# Side-chain changes in a nanobody against an Emiliania huxleyi protein

The target was a helicase-associated domain-containing protein from Emiliania huxleyi.

Target sequence: RWASRQRMLRRTGALSDSMVDELDELGFVWDPLMHAWEQRLEELEAFAAENGHASPPVDYAQSPGLPAWVARQRVLHKRGELLSARREALEQLGFEFDPSSAKWEQ

Starting nanobody, numbered sequentially along the chain: QVQLVESGGGLVQPGGSLRLSCAASGFTFSDYIMNWYRQVPGQGLEWVTSILQDGDPFYADSVKGRFTVSRDNPKSTVSLQMNSLKPEDTGVYYCMALSIEGKFSIHWGQGTQVTVSS

Predicted starting complex, target first:
């Protein structure tokens, strides 16, 4: 639990020790949340390896939550809230941060 | 104005089912982790379940396999389907919204009573 809490503090960057302690007193479960992003990245990596792009369809049965997770990363990026390490990991997969502007502009 | 309003509580016999709902307004619902907590008489708050912004759910061991949490981001609602209810599930159920990826914030509902009794 201590190691998972420290990972959460590093990943969010916005939580004070007192806020983390408040959530701990409420019984908030950190470990699944700490690993949820990395699990989604692994799912996207598998999709990209099979399909040659990183934009799963909205009805992707192998991972039904993955398309919504992808959409959230785009929203966070547009707001400037996506952590740089996460942005870099997505870039390595050929992730499209703005699919509407990626049309043939050349 | 932020508001979370729970509904769907009531009296039910052991083995029965209830569906709780929580309607949210006054904040960007899709940015928040949604949570259910319960207050058991004479005890503190107990975490029941969480559902991430993308719909990924997590459950306390005591409710796993019996409870299902879901969310509808366009309608700003989170629901809790409670099956195979036991007397130990009795309590006031609170909806809680948590943001930790942007600004830290917590919002609480007023609660809905669930009573499981023969």
């Amino acid at each position: 639990r201590w190691a998972s809490r420290q990972r959460m503090l590093r990943r969010t960057g916005a939580l004070s020790d007192s806020m983390v302690d408040e959530l701990d007193e409420l019984g908030f479960v950190w470990d699944p949340l700490m690993h949820a992003w990395e699990q989604r990245l692994e799912e996207l990596e598998a999709f990209a390896a099979e399909n040659g792009h990183a934009s799963p369809p909205v009805d992707y049965a192998q991972s039904p939550g993955l398309p919504a997770w992808v959409a959230r990363q785009r929203v966070l990026h547009k707001r400037g809230e996506l952590l740089s390490a996460r942005r870099e990991a997505l870039e390595q997969l050929g992730f499209e941060f703005d699919p509407s502007s990626a049309k043939w502009e050349q | 104005q932020v508001q979370l309003v729970e509904s769907g509580g009531g009296l039910v016999q052991p083995g029965g089912s209830l569906r709780l709902s929580c309607a949210a307004s006054g904040f960007t619902f899709s940015d928040y982790i949604m949570n259910w907590y319960r207050q058991v008489p004479g005890q503190g708050l107990e975490w029941v379940t969480s559902i991430l912004q993308d719909g990924d759910p997590f459950y306390a061991d005591s409710v796993k396999g019996r409870f299902t949490v879901s969310r509808d981001n366009p309608k700003s609602t989170v629901s809790l389907q409670m099956n195979s209810l036991k007397p130990e599930d009795t309590g006031v159920y609170y909806c809680m919204a948590l943001s930790i990826e942007g600004k830290f914030s917590i919002h609480w509902g007023q609660g809905t009573q669930v009573t499981v009794s023969s």

Every structure and every effect on binding came from a prediction model, and none was measured.

## Arginine in place of Leu98

The first mutant put arginine in place of Leu98 in the binder's CDR3, and computed binding went down. Leucine had rested against the target's Leu23 and Phe28, whereas the mutant could not be placed reliably. Burying a charge between two hydrophobic side chains was probably costly. The starting design remained the incumbent, the best design so far.

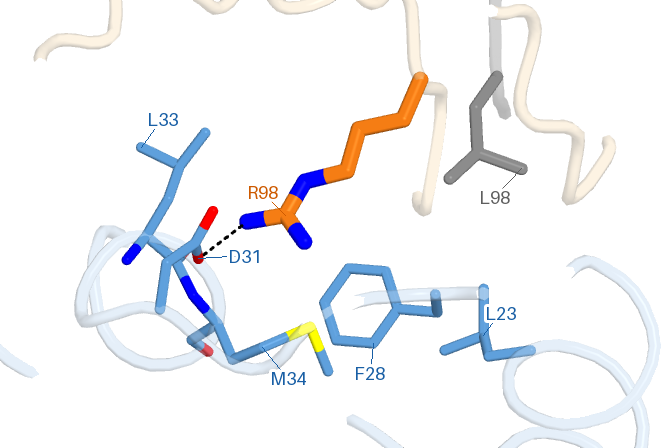
Arginine (orange) in place of the binder's Leu98 (gray), with target residues including Leu23 and Phe28 in blue. Only one of the repeated predictions is pictured each time, with dashes for its possible hydrogen bonds; the description keeps to bonds found in a majority of the models.

## Arginine in place of Gln53

With arginine in place of Gln53 in CDR2, the nanobody was a poorer predicted binder, and the change was dropped. Glutamine had lain against the target's Arg72. The mutant had no dependable pose, but repulsion between the two arginines was a plausible cause.

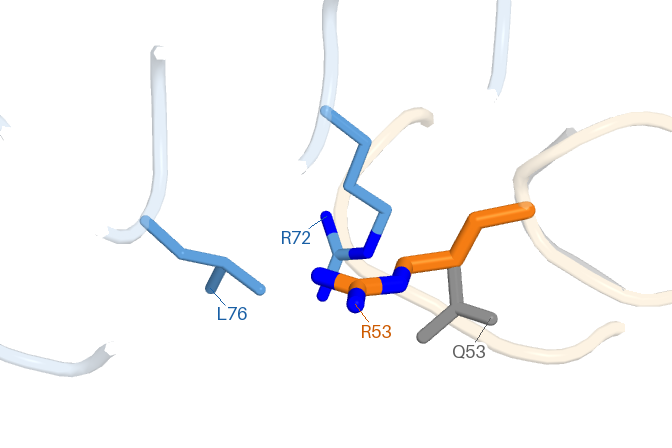
Arginine in place of Gln53, overlaid on the incumbent's pose beside target Arg72 and Leu76.

## Tyrosine in place of Ser50

Tyrosine in place of Ser50 in CDR2 came out far ahead in the prediction, and this mutant became the incumbent. Serine had only grazed the target's Phe28. Tyrosine packed against that ring and hydrogen-bonded to the target backbone at Val29 and Leu33, apparently filling a space that serine was too short to span.

Elsewhere, the binder's Tyr37 gained a hydrogen bond to the backbone of target Leu26, and its Asp56 formed a salt bridge with target Arg40.

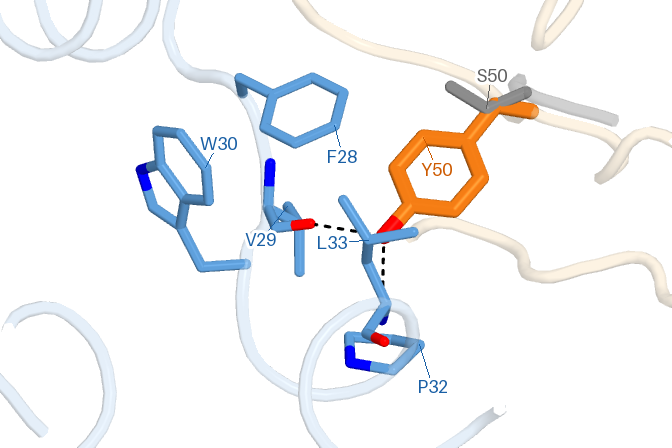
Tyrosine in place of Ser50, with target Phe28, Val29 and Leu33.

## Tyrosine in place of Glu101

The mutant with tyrosine in place of Glu101 in CDR3 was inferior by the score and was set aside. Glutamate had formed salt bridges with the target's Arg72 and Arg86 and touched its Leu76. Tyrosine instead met target Leu33, a nonpolar contact that seemingly did not repay the lost charge pairing.

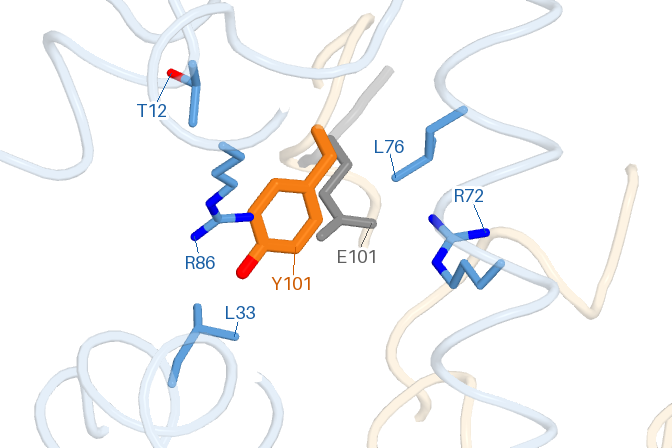
Tyrosine in place of Glu101, with target Leu33, Arg72, Leu76 and Arg86.

## Tryptophan in place of Asp54, glutamate in place of Lys103

Tryptophan in place of Asp54 in CDR2, together with glutamate in place of Lys103 in CDR3, made a better predicted binder. Both changes were carried forward.

Position 54 traded a salt bridge with target Arg40 for contact with target Ala68, Trp69 and Arg72. A broad indole ring can cover both nonpolar side chains and the flat end of an arginine. Position 103 made no consistent contact before or after, so tryptophan was the more visible explanation, although the two changes were not separated.

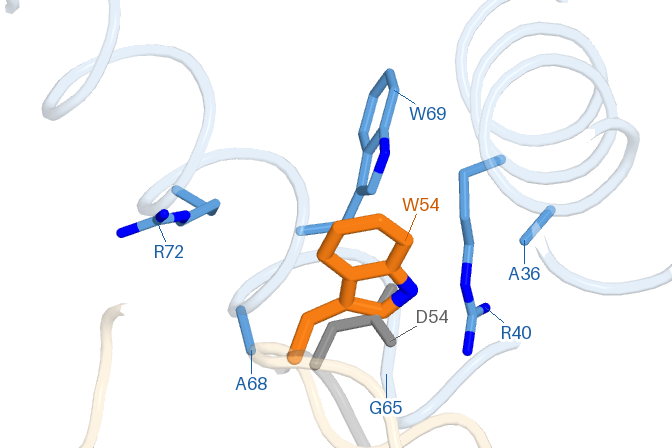
Tryptophan in place of Asp54, with target Arg40, Ala68, Trp69 and Arg72.

## Aspartate in place of Ser30, arginine in place of Ser99

Computed binding stayed about level with aspartate in place of Ser30 in CDR1 and arginine in place of Ser99 in CDR3, so the incumbent stood. Either residue at position 30 only brushed target Arg72. Ser99 had lacked a steady partner, while arginine paired with target Glu81 but also approached target Arg79, so attraction and repulsion may have offset each other. Several packing contacts shifted elsewhere.

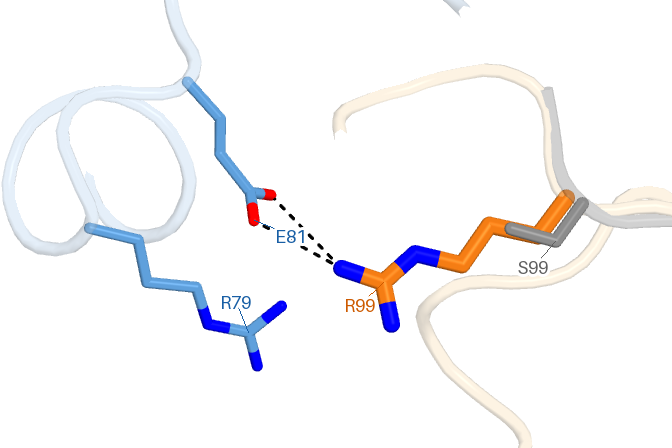
Arginine in place of Ser99, with target Arg79 and Glu81.

## Tyrosines in place of Phe58 and Glu101, isoleucine in place of Leu98

This mutant carried tyrosine in place of Phe58, isoleucine in place of Leu98 and tyrosine in place of Glu101. It fell far behind in the prediction, with no reliable placement, and was discarded. In the incumbent, Phe58 had touched target Pro32 and Ala36, Leu98 had met target Leu23 and Phe28, and Glu101 had paired with target Arg72. Tyr101 had already been unfavorable alone, and the other changes may have added to the cost.

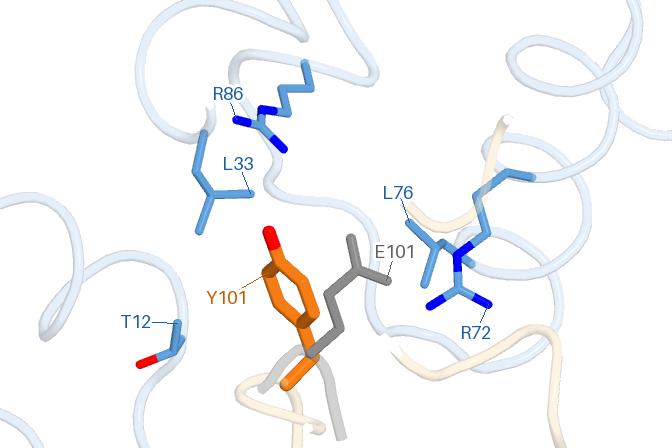
Tyrosine in place of Glu101, with target Leu33, Arg72 and Arg86.

## Methionine in place of Ile100

Methionine in place of Ile100 in CDR3 left computed binding essentially unchanged and was not adopted. Isoleucine had contacted the target's Thr12 and Leu15. Methionine kept target Leu15, lost Thr12 and reached Trp30 and Leu33, which looked like an even exchange of packing.

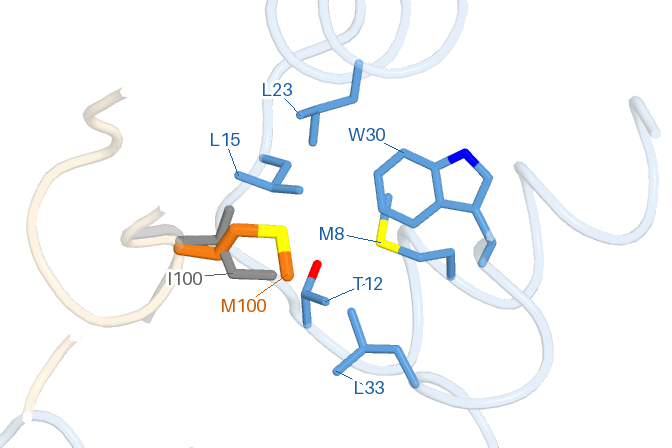
Methionine in place of Ile100, with target Thr12, Leu15, Trp30 and Leu33.

## Tyrosines in place of Ser30 and Asp31, methionine in place of Tyr50

Tyrosines in place of Ser30 and Asp31, with methionine in place of Tyr50, gave a much poorer predicted binder, and none was kept. No trustworthy pose emerged. Asp31 had formed salt bridges with target Arg72 and Arg79, which neutral tyrosine could not reproduce, and methionine lacked Tyr50's hydroxyl for bonding to the target backbone. Either loss could have mattered.

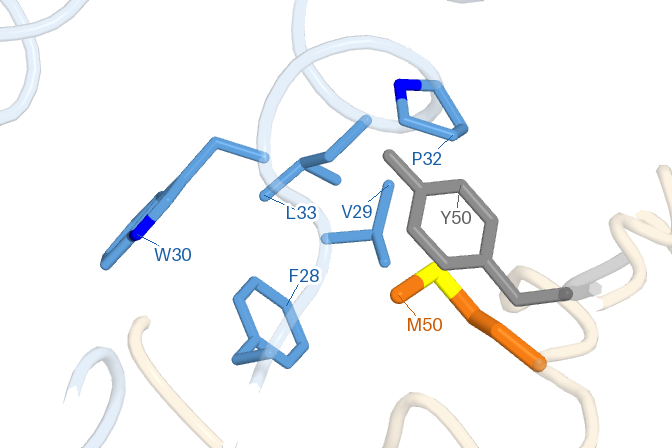
Methionine in place of Tyr50, with target Phe28, Val29 and Leu33.

## Tryptophan in place of Asp56, valine in place of Phe58

With tryptophan in place of Asp56 and valine in place of Phe58, both in CDR2, computed binding went down and the incumbent stayed. Tryptophan lay against target Ala36, Gln39 and Arg40 but gave up the salt bridge to that arginine. The smaller valine retained target Pro32 and lost Ala36. The binder's Ile33 also lost its contact with target Leu33, and Tyr50 its hydrogen bond there, suggesting that the disturbance spread.

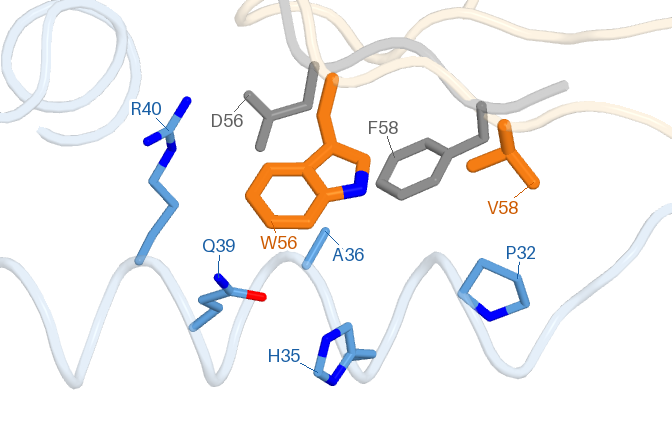
Tryptophan in place of Asp56 and valine in place of Phe58, with target Pro32, Ala36, Gln39 and Arg40.

## Aspartate in place of Ile33, methionine in place of Asn35, tyrosine in place of Phe58

A mutant combining aspartate in place of Ile33, methionine in place of Asn35 and tyrosine in place of Phe58 was far inferior by the score and was rejected. Its position on the target was uncertain. The binder's Ile33 had leaned on target Leu33, Asn35 had grazed target Phe28, and Phe58 had covered target Pro32 and Ala36. A carboxylate beside leucine was a likely liability, though no change was isolated.

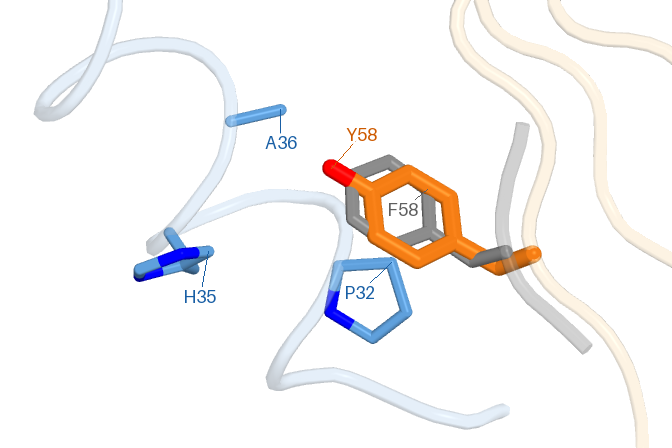
Tyrosine in place of Phe58, with target Pro32, His35 and Ala36.

## Tryptophan in place of Leu52

Tryptophan in place of Leu52 in CDR2 sent computed binding sharply down, so leucine stayed. It had packed against target Leu33, and the mutant found no convincing pose. Both side chains are hydrophobic, which pointed to size or shape: there was probably no room for an indole.

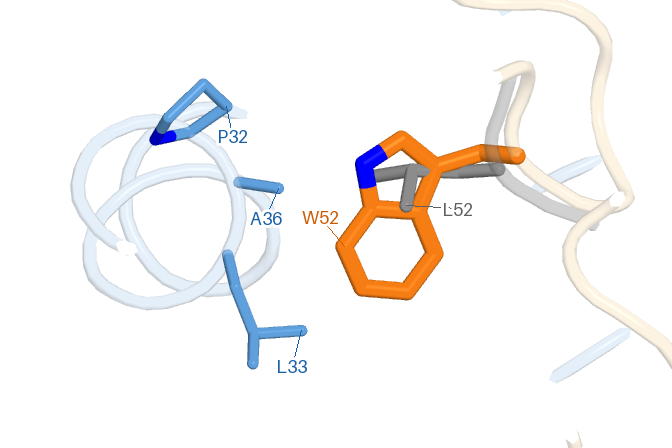
Tryptophan in place of Leu52, with target Pro32, Leu33 and Ala36.

## Tyrosine in place of Asp56, valine in place of Phe58

Tyrosine in place of Asp56, paired with valine in place of Phe58, came out behind in the prediction and was not retained. Tyrosine touched target Ala36 instead of pairing with Arg40, and valine reached only target Pro32. The binder's Ile33 and Trp54 also lost contact with target Leu33 and Arg72, respectively. A ring at position 56 apparently could not make up for these losses.

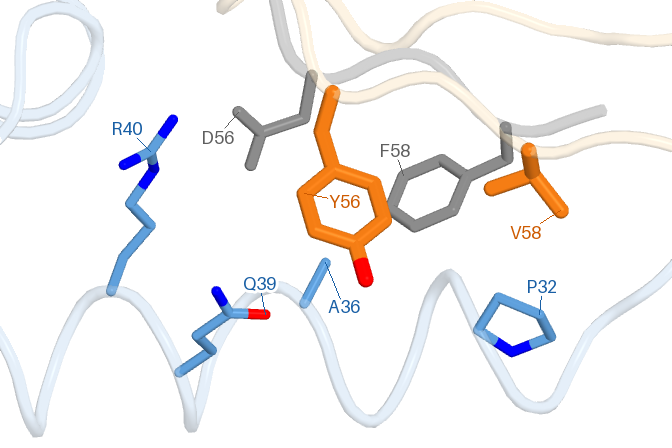
Tyrosine in place of Asp56 and valine in place of Phe58, with target Pro32, Ala36 and Arg40.

## Tyrosines in place of Ser30 and Asp31, isoleucine in place of Tyr50

When tyrosines in place of Ser30 and Asp31 accompanied isoleucine in place of Tyr50, computed binding dropped steeply, and the incumbent held. The mutant could not be placed with confidence. Like methionine, isoleucine offered neither a ring for target Phe28 nor a hydroxyl for the nearby backbone. Both mutants also removed the charge of the binder's Asp31, so the cost could not be assigned to position 50 alone.

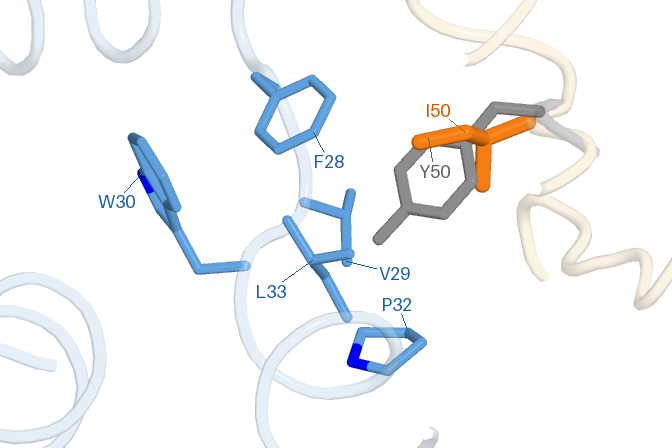
Isoleucine in place of Tyr50, overlaid on the incumbent's pose with target Phe28, Val29 and Leu33.

## Glutamate in place of Asp56, valine in place of Phe58

Glutamate in place of Asp56 with valine in place of Phe58 produced a poorer predicted binder, which was set aside. Glutamate preserved the salt bridge to target Arg40, but valine lost target Ala36, and the binder's Trp54 slipped off target Arg72. Valine was common to all three mutants at this pair of positions, making the loss of phenylalanine the simplest explanation, though it was never tested alone.

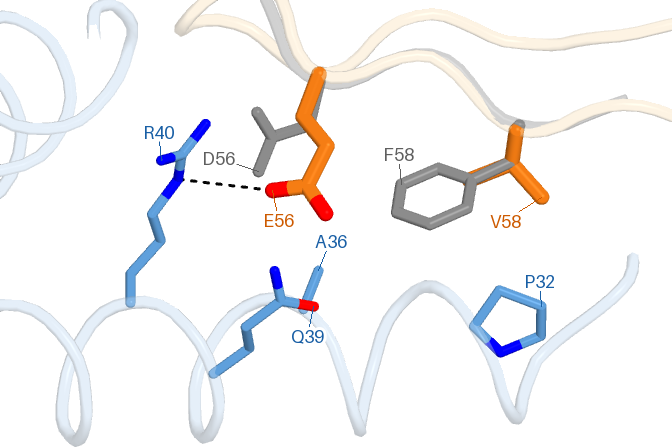
Glutamate in place of Asp56 and valine in place of Phe58, with target Pro32, Ala36 and Arg40.

## Serine in place of Tyr50, aspartate in place of Trp54

Serine in place of Tyr50 and aspartate in place of Trp54 restored two starting residues. The mutant was far inferior by the score, lacked a settled pose and was dropped. It gave up tyrosine's hydrogen bonds and packing around target Phe28 and Val29, along with tryptophan's cover of target Ala68, Trp69 and Arg72. This supported the two aromatics as joint anchors.

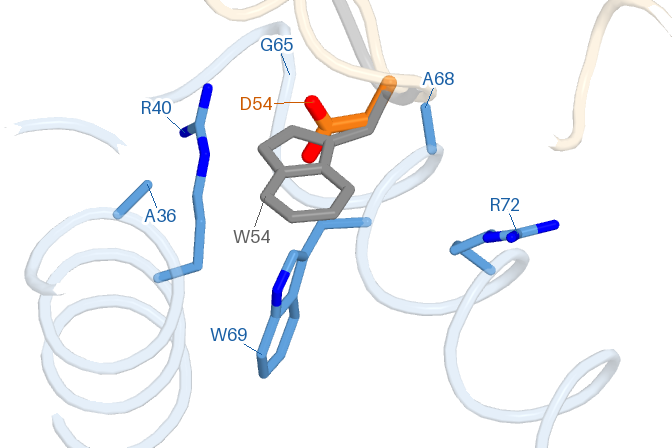
Aspartate in place of Trp54, overlaid on the incumbent's pose with target Arg40, Ala68, Trp69 and Arg72.

## Arginine in place of Ser99, methionine in place of Ile100, glycine in place of Phe104

CDR3 received arginine in place of Ser99, methionine in place of Ile100 and glycine in place of Phe104. Computed binding went up, and the mutant became the incumbent.

Arginine again paired with target Glu81 near Arg79. Methionine kept isoleucine's contacts with target Thr12 and Leu15 and added Phe28, Trp30 and Leu33. Phenylalanine had covered target Met19, Glu22 and Leu23, whereas glycine only skimmed Leu15 and Met19. Meanwhile, the binder's Ile106 reached target Leu23, and its Asp31 gained a backbone hydrogen bond with target Arg72.

Earlier mutants containing Arg99 or Met100 had been level, so glycine may have let the loop settle more closely, but only the combination was shown to help.

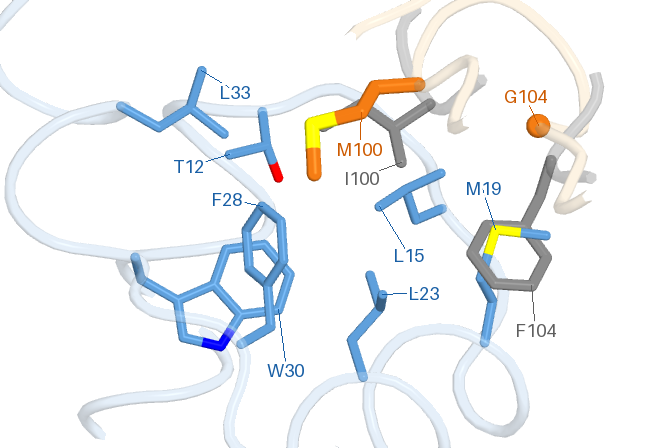
Methionine in place of Ile100 and glycine in place of Phe104, with target Leu15, Met19, Leu23, Phe28 and Trp30.

## Threonine in place of Asp31, proline in place of Ile33

Threonine in place of Asp31 and proline in place of Ile33, both in CDR1, came out far behind in the prediction, and neither was kept. The pose was unresolved. Threonine could not replace the salt bridges to target Arg72 and Arg79, while proline removed the side chain that had met target Leu33 and may have distorted the backbone.

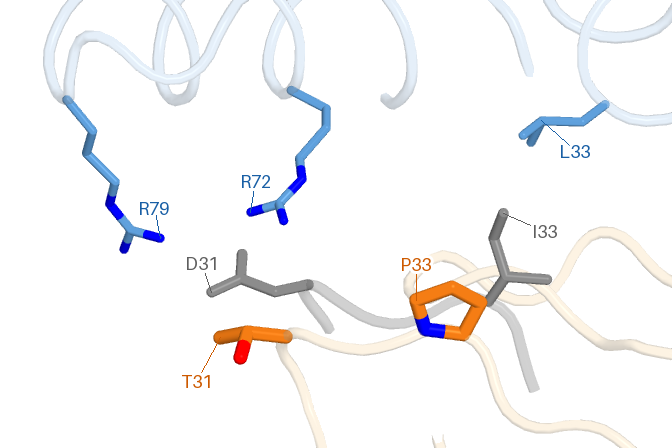
Threonine in place of Asp31 and proline in place of Ile33, with target Leu33, Arg72 and Arg79.

## The resulting design

The best design carried Tyr50, Trp54, Arg99, Met100, Glu103 and Gly104. It was a far better predicted binder than the starting nanobody, with moderate confidence in its modelled interface.

Final sequence: QVQLVESGGGLVQPGGSLRLSCAASGFTFSDYIMNWYRQVPGQGLEWVTYILQWGDPFYADSVKGRFTVSRDNPKSTVSLQMNSLKPEDTGVYYCMALRMEGEGSIHWGQGTQVTVSS

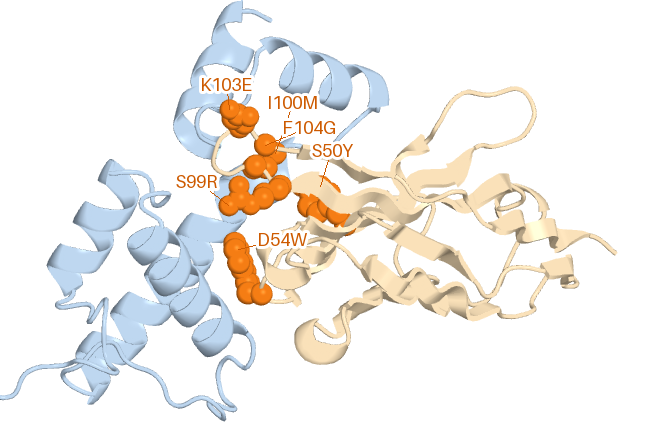
The whole final complex, with the target pale blue, the binder pale orange and the side chains that differ from the start as orange spheres.

## What the target wants from a binder

The predictions favored close hydrophobic cover of the target's Leu23, Phe28 and Leu33. On the binder, this meant aliphatic side chains at positions 33, 52, 98 and 100, and above all tyrosine at 50, which combined packing with hydrogen bonds to the target backbone. Tryptophan at 54 and phenylalanine at 58 extended the covered surface, while framework Tyr37, Trp47 and Trp108 met target Leu26 and Val29. Arg99, Met100 and Gly104 were favored as a set.

Around this core, the preferred designs kept acidic residues at binder positions 31, 56 and 101, facing target Arg40, Arg72 and Arg79. The predictions argued against arginine at 53 or 98, tryptophan at 52 and tyrosine at 101. Less directly, from combined changes, they also disfavored shrinking Phe58 to valine, replacing Ile33 with aspartate or proline, and removing the charge of Asp31.